Changes to a minibinder against a Calditrichota nucleotidase

The target was 3'(2'),5'-bisphosphate nucleotidase from Calditrichota.

Target sequence: MNQYLEVAKQAVKAASEICRDVQKQLVKEDTLIKKDRSPVTVADYASQASICRVLKERFPQMPIVGEEDAADLRKPENKETLEKIAGFLTGWDEQEILTAIDYGNGEPNDLFWTLDPIDGTKGFLRGDQYAVALALIKNGEPVLGVLGCPNLALPGVEDGGVLAFAVQGEGAFYQGLNGGQSHPLKVAPNASDGEVRFLESVESGHANHGLQGTIMGAFGDRIRSVRYDSQVKYAVLSAGMADVYLRLPNPKSPDYREKIWDHAAGVAIVREAGGKVSDMFGKPLDFTAGKKLTENRGVVVTNCVVHDEIIRLIRQAAEGN

Starting binder: QSFFDEEDFEDLFYDEDLSSRDREILRELRARGGGFSKSQVMQIIVILDNNDYDMDEVFAQFQ

Co-folded model of the target and the binder:
């Protein structure tokens, strides 16, 4: 596990630096406001190419299951985009970039990497929270997770961004993206008579709509909202700064299923921080079923203390009980 | 590049970071017959969130 963690941290740090460079150059010029080119597309592809090349050089036999592929990028109408990506990957030619992106087209098996090169497109474009997510899945378990969080601050790492990481059985930690001291990640202690802090997106509007609103309402005056976009939410909960993170199905789209790269890294980190993860029925998340969590509905992440209560409330509300 | 299969629309529509207004913009873009990529849609959403621009004028710039 040490070799895997070392390489994973290296890959995510490098990709996070590239994402910051893209954001600084393409978003800083205030061109986003004026129908500019798509900085997030450039950053997504560059991030995936960078991570996949590192992983493939070190672990050539291991599949990588990433969110992006190069099919659209190969089209002539996207030549300008490909040239921009090459500008952020010094020394790479365009064919190397295309090949590296497609290393992420692997299929899940009993030992594989899964990658979300940027989670939180809105946050990226607005200079707010986004994450680079990488996980190692072994026999259907996320045994290693790394989150690069370029705009997150945690105690002791007030600027320059956070790298959060965990290995199964070894605890969860964070450090600065530029290095420095590692700090332990630990979920909040027992708050059975105190506030219950729910993670929500910055602009989700806590108007208490739908199933999540019903669950939150059951806690009455004890509710607090903690607002972060993206998978950064996993790092915040693991740091003890929130208690509950819910991904619940929308009744109008009952067939939607969560992607493994949106969750695997965060699951590894939260579990090692002492938190608990299940689907909305309390079932373990099944990472053996391919690129989606097809055997699960929703995702429920907590400080462990409130988990069973959250599951009971969900069952009552979802089943009309 | 064609914007949608149904899975692409669901991925964007159920991005938890989108507001109700953002989802309304997404529905409007889909109703115009597609022709926007996922990244173009997110760019349009952020432009319209931060500015008092005419929606039709912004859409036209990406077609």
């Amino acid at each position: 596990m040490n070799q895997y963690l070392e390489v994973a941290k290296q890959a995510v740090k490098a990709a996070s630096e590239i994402c910051r460079d893209v954001q600084k150059q393409l978003v800083k010029e205030d061109t986003l406001i004026k129908k500019d080119r798509s900085p997030v597309t450039v950053a997504d592809y560059a991030s995936q190419a960078s991570i996949c090349r590192v992983l493939k050089e070190r672990f050539p036999q291991m599949p990588i299951v990433g969110e992006e592929d190069a099919a659209d990028l190969r089209k002539p109408e996207n030549k300008e985009t490909l040239e921009k990506i090459a500008g952020f990957l010094t020394g790479w030619d365009e064919q190397e970039i295309l090949t590296a992106i497609d290393y992420g087209n692997g299929e899940p098996n009993d030992l594989f990497w899964t990658l979300d090169p940027i989670d939180g497109t809105k946050g990226f474009l607005r200079g707010d929270q986004y994450a680079v997510a990488l996980a190692l899945i072994k026999n259907g378990e996320p045994v290693l997770g790394v989150l690069g969080c370029p705009n997150l601050a945690l105690p002791g790492v007030e600027d320059g961004g956070v790298l959060a990481f965990a290995v199964q059985g070894e605890g969860a930690f964070y450090q600065g993206l530029n290095g420095g001291q590692s700090h332990p990640l630990k979920v909040a202690p027992n708050a059975s008579d105190g506030e219950v802090r729910f993670l929500e997106s910055v602009e989700s509007g806590h108007a208490n709509h739908g199933l999540q609103g019903t669950i939150m309402g059951a806690f009455g005056d004890r509710i607090r909202s903690v607002r972060y976009d993206s998978q950064v939410k996993y790092a915040v909960l693991s740091a003890g700064m929130a208690d509950v993170y819910l991904r619940l199905p929308n009744p109008k789209s009952p067939d939607y299923r969560e992607k493994i790269w949106d969750h695997a890294a965060g699951v590894a980190i939260v579990r090692e921080a002492g938190g608990k993860v299940s689907d909305m029925f309390g079932k373990p998340l099944d990472f053996t079923a391919g690129k989606k969590l097809t055997e699960n509905r929703g995702v429920v992440v907590t400080n462990c203390v409130v988990h069973d209560e959250i599951i009971r409330l969900i069952r009552q509300a979802a089943e009309g009980n | 590049q064609s914007f949608f299969d149904e899975e692409d629309f669901e991925d964007l529509f159920y991005d938890e970071d989108l507001s109700s207004r953002d989802r309304e913009i997404l529905r409007e873009l889909r109703a115009r017959g597609g022709g926007f990529s996922k990244s173009q849609v997110m760019q349009i959403i952020v432009i319209l969130d931060n500015n008092d621009y005419d929606m039709d004028e912004v859409f036209a710039q990406f077609q």

All structures and binding effects below were computed, not measured.

The first trial was D22A. If this change were made, binding would probably be severely compromised. D22, in the binder's second helix, had formed a salt bridge with target K122, despite lying near the like-charged E203. With alanine, no reliable bound arrangement emerged, suggesting that the charge pair was worth far more than any repulsion beside it.

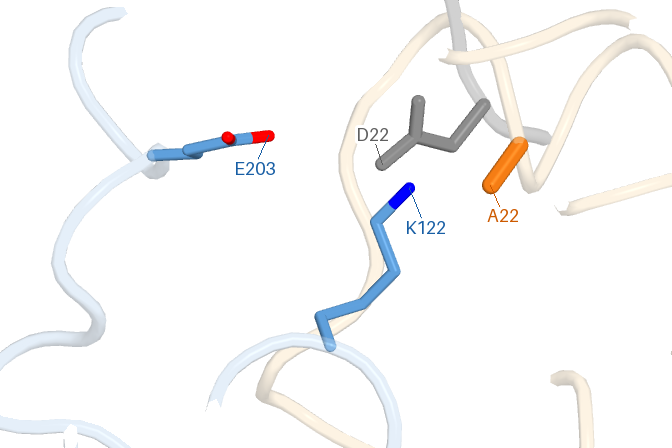
D22A near target K122 and E203, with the old side chain gray, the new one orange and target residues blue. Each close-up shows one of several predicted models, with close polar atoms joined by dashes; the text counts only contacts that most of the models share.

The model suggested that Q43A, in the third helix, left affinity about where it was. Glutamine had hydrogen-bonded to the backbone of target R37 and rested against S38, whereas alanine only grazed S38 and L125. Hydrogen bonds from binder E10 to target S253 and binder S39 to target S38 also disappeared, apparently at little cost. The starting design remained the incumbent.

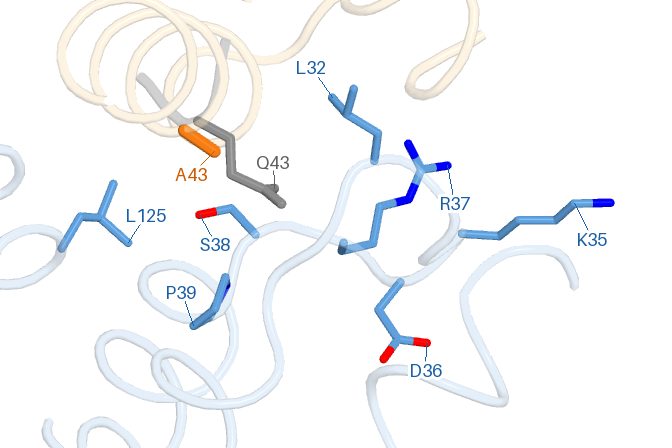
Q43A with target R37, S38 and L125.

With E7Q and M42P together, the predicted grip on the target loosened. Position 7, in the first helix, gave up its salt bridge with target K292. Proline still lay against target T121 and K122, but binder S39 lost its hydrogen bonds to S38 and T41, and E10 its bond to S253. A new salt bridge from binder D49 to target R126 did not compensate. Proline may have strained the third helix, though neither change was tested alone.

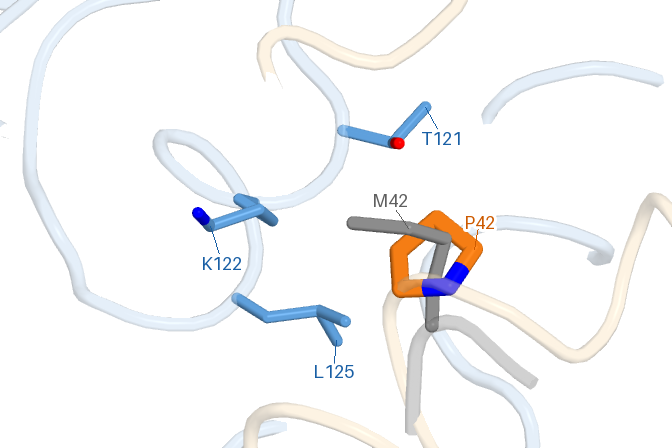
M42P with target T121, K122 and L125.

The next variant carried D11L and N51D; its computed affinity decreased relative to the incumbent. In the first helix, leucine traded a salt bridge with target K259 for packing against Y256. Loop position 51 made no lasting contact in either form. Binder D49 gained a bridge to target R126 and binder Q61 settled against target I33, but the pair was dropped.

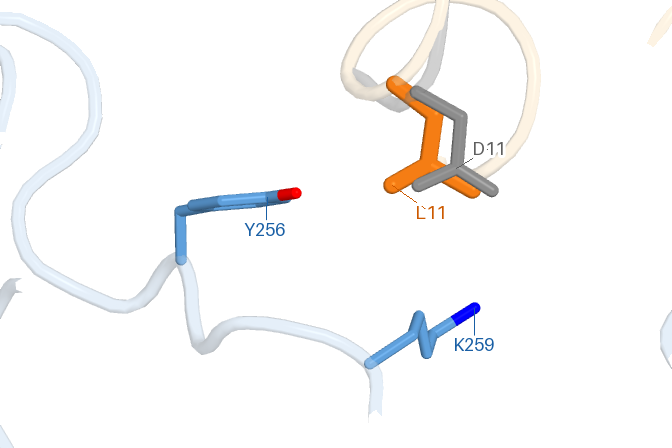
D11L with target Y256 and K259.

The predicted effect of Q43M, judged against the incumbent, was neutral. Methionine gave up the hydrogen bond to the target's R37 backbone and instead nestled against S38, P39 and L125. With polar, small and hydrophobic side chains all faring alike, position 43 appeared permissive. Glutamine stayed.

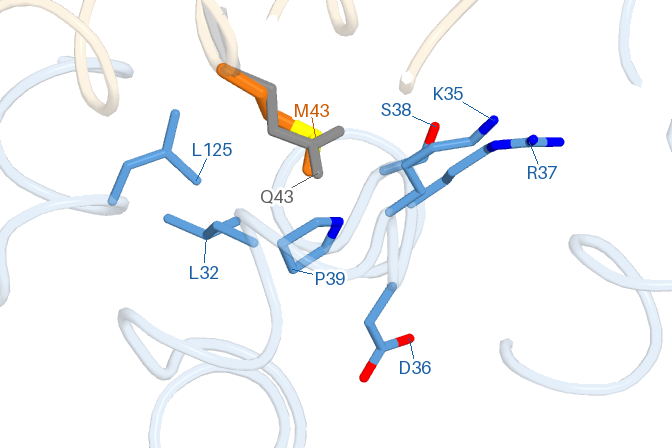
Q43M with target R37, S38, P39 and L125.

If D17W and S19R were made together, binding would probably be badly impaired. Both sat in the loop after the first helix. D17 had hydrogen-bonded to target S201 and the S230 backbone and formed a salt bridge with K233, while S19 only brushed K122 and E203. The variant could not be placed with confidence. Burdening that polar site with tryptophan was a plausible cause, but arginine near target K122 could also have contributed.

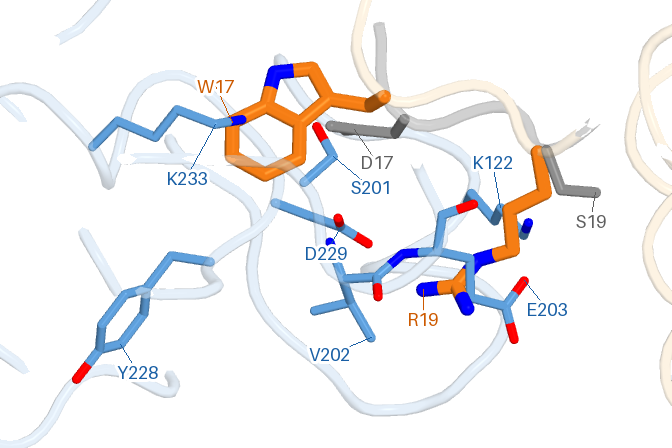
D17W and S19R, laid onto the earlier design's pose, near target K122, S201, E203, D229 and K233.

The model suggested that D11L on its own left affinity lower than before. Leucine scarcely reached target K259, the aspartate's former salt-bridge partner, and binder E10 lost its bond to target S253. D11L was therefore enough to cause a decline without N51D, probably because a hydrocarbon side chain could not pair with the lysine's charge. D11 was retained.

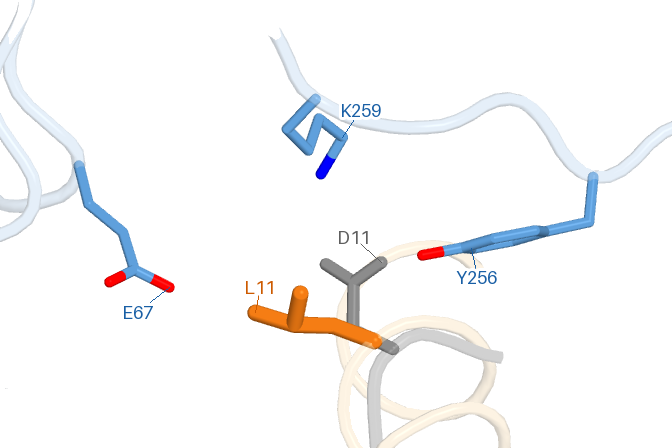
D11L with target E67, Y256 and K259.

The modelled grip of the Y14N variant tightened. Tyrosine, in the first helix, had leaned on target N250 and S253. Asparagine preserved the backbone hydrogen bond with R247, added a hydrogen bond to S253 and packed against Y256. Binder F13 now rested on target K252 and S253, and binder Y53 on target L32. The smaller polar side chain may have let the helix sit more snugly against this target loop. Y14N became the incumbent.

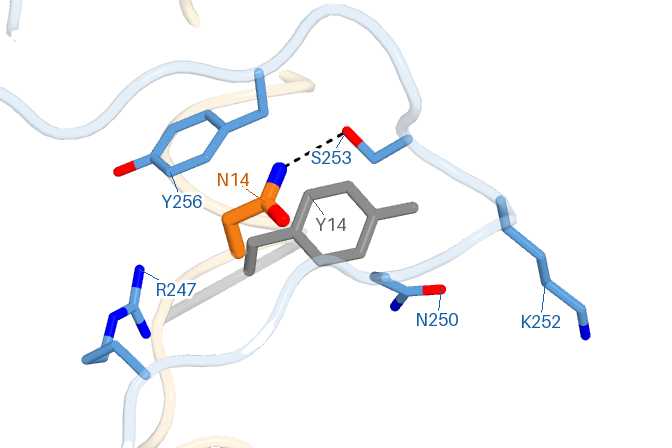
Y14N with target R247, N250, K252, S253 and Y256.

Variant E10L came next, and its predicted affinity roughly matched the incumbent's. Glutamate, in the first helix, had hydrogen-bonded to target S253; leucine made only glancing contact with S253 and Y256. Binder E7 picked up a salt bridge with target K259, possibly offsetting the loss, while Y53 left target L32. The change was not adopted.

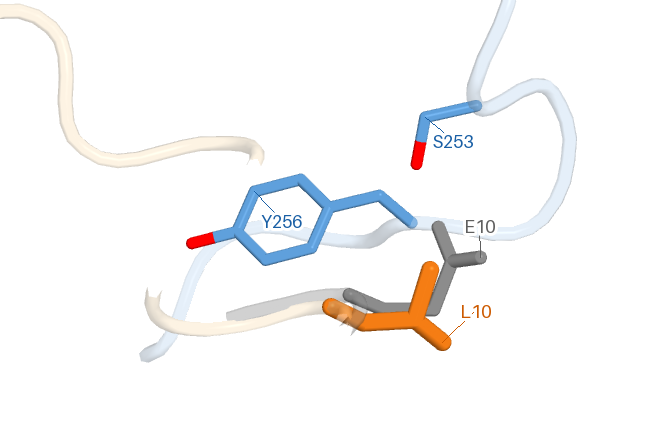
E10L with target S253 and Y256.

The computed effect of E10Q on binding was neutral. The amide kept the hydrogen bond to target S253, although binder F13 no longer packed against that serine. The bond evidently did not require a negative charge. E10 remained in place.

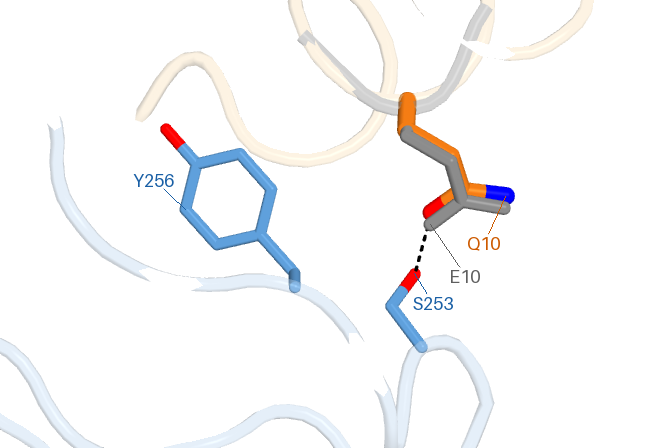
E10Q with target S253 and Y256.

If E7D and Y53K were combined, binding would probably be little affected. The shorter aspartate lost the salt bridge with target K292. In the loop after the third helix, lysine gave up tyrosine's packing on target L32 and just skimmed I33. Neither old contact seemed essential, and neither change was carried forward.

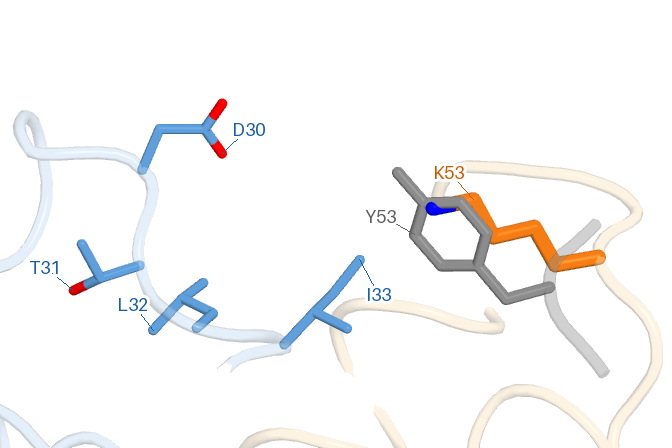
Y53K with target L32 and I33.

The model suggested that Q61E, in the fourth helix, left affinity essentially unchanged. Glutamine had hydrogen-bonded to target R37. Glutamate lay at the fringe of I33, K34 and K35 and formed no salt bridge, so proximity to lysines brought no evident benefit. The incumbent stood.

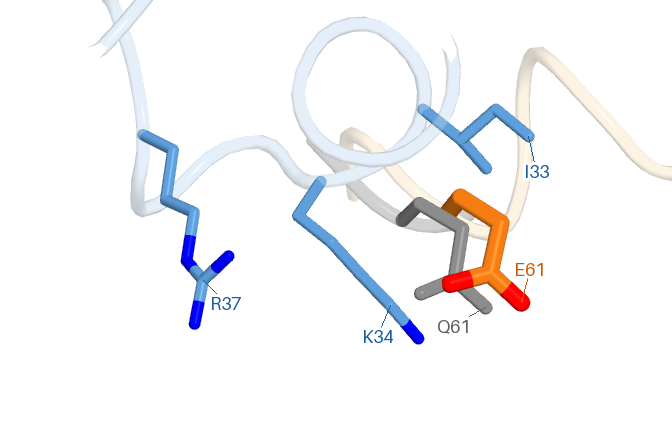
Q61E with target I33, K34 and R37.

With L29A and M42Y, the predicted grip tightened. Position 29, in the second helix, had no persistent target contact before or after. Methionine at 42 had packed against target T121 and K122, whereas tyrosine packed against T121 alone, and binder Y53 lost its contact with target L32. These contacts did not explain the gain, and neither change could be credited separately. Both joined Y14N in the new incumbent.

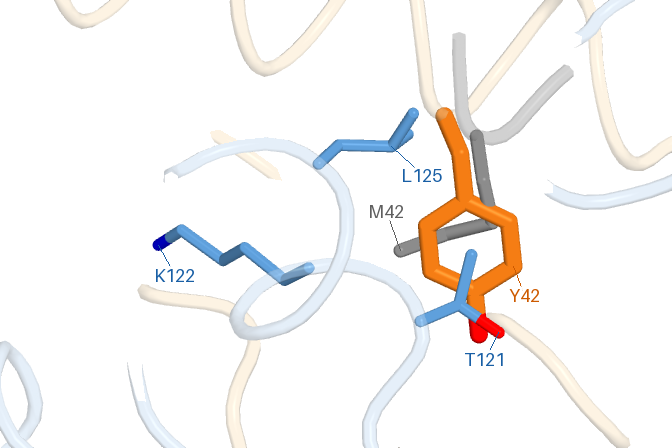
M42Y with target T121, K122 and L125.

Variant E10L was then tried on this background; its predicted affinity fell sharply relative to the incumbent. Leucine could not make glutamate's hydrogen bond to target S253, and no dependable binding arrangement was found. The same change had been tolerated before L29A and M42Y, so the missing bond alone was an insufficient explanation. Tolerance at this position seemed to depend on the rest of the binder. E10 was kept.

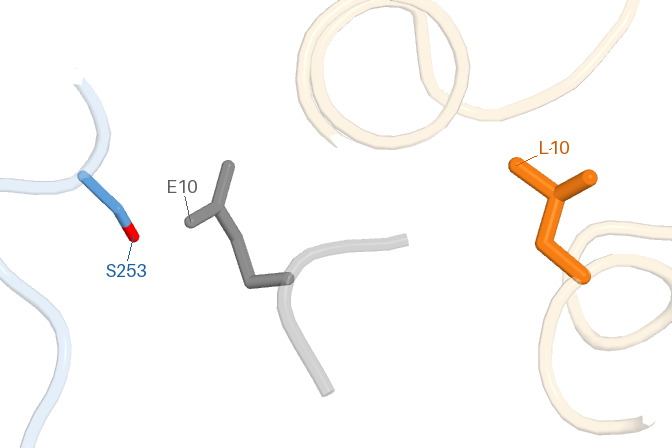
E10L, laid onto the earlier design's pose, beside target S253.

The predicted effect of N14W, judged against the incumbent, was a reduction. Tryptophan kept the backbone bond with target R247 and spread across P249, N250, S253 and Y256, but lacked asparagine's hydrogen bond to S253. Binder E10 also lost its bond to that serine, and F13 its packing on K252 and S253. As with tyrosine, a bulky ring here seemed to come at the expense of neighboring contacts. N14 stayed.

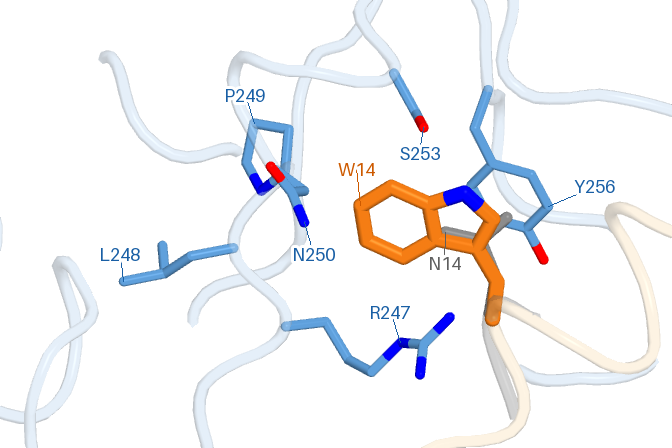
N14W with target R247, P249, N250, S253 and Y256.

The best design overall carried Y14N, L29A and M42Y. It had a confidently modelled interface and was predicted to bind far better than the start.

Final binder: QSFFDEEDFEDLFNDEDLSSRDREILREARARGGGFSKSQVYQIIVILDNNDYDMDEVFAQFQ

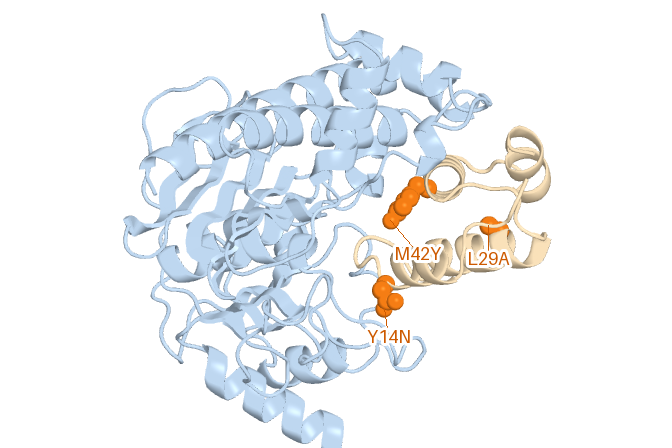
The final complex, with the target pale blue, the binder pale orange and side chains that differ from the start as orange spheres.

The predictions favored acidic binder residues facing the target's lysines: D22 against K122 and D11 against K259. They also favored keeping D17 near S201 and K233, though it was changed only alongside S19R. Binder E16, paired with target K233 and R247, and D49, paired with K122, persisted but were never tested.

Around target S253, the predictions favored a compact hydrogen-bonding residue at binder position 14 and a polar partner at 10, with F13 packing alongside. In the third helix, Y42 lay on target T121, favored together with A29, while the untested V46 and I47 supplied hydrophobic contact with target L125 and L32. Binder positions 7, 43, 53 and 61 looked more forgiving. The changes to avoid were replacing the key aspartates with nonpolar residues, putting large aromatics at 14, using leucine at 10 in the final background and, less certainly, introducing proline at 42.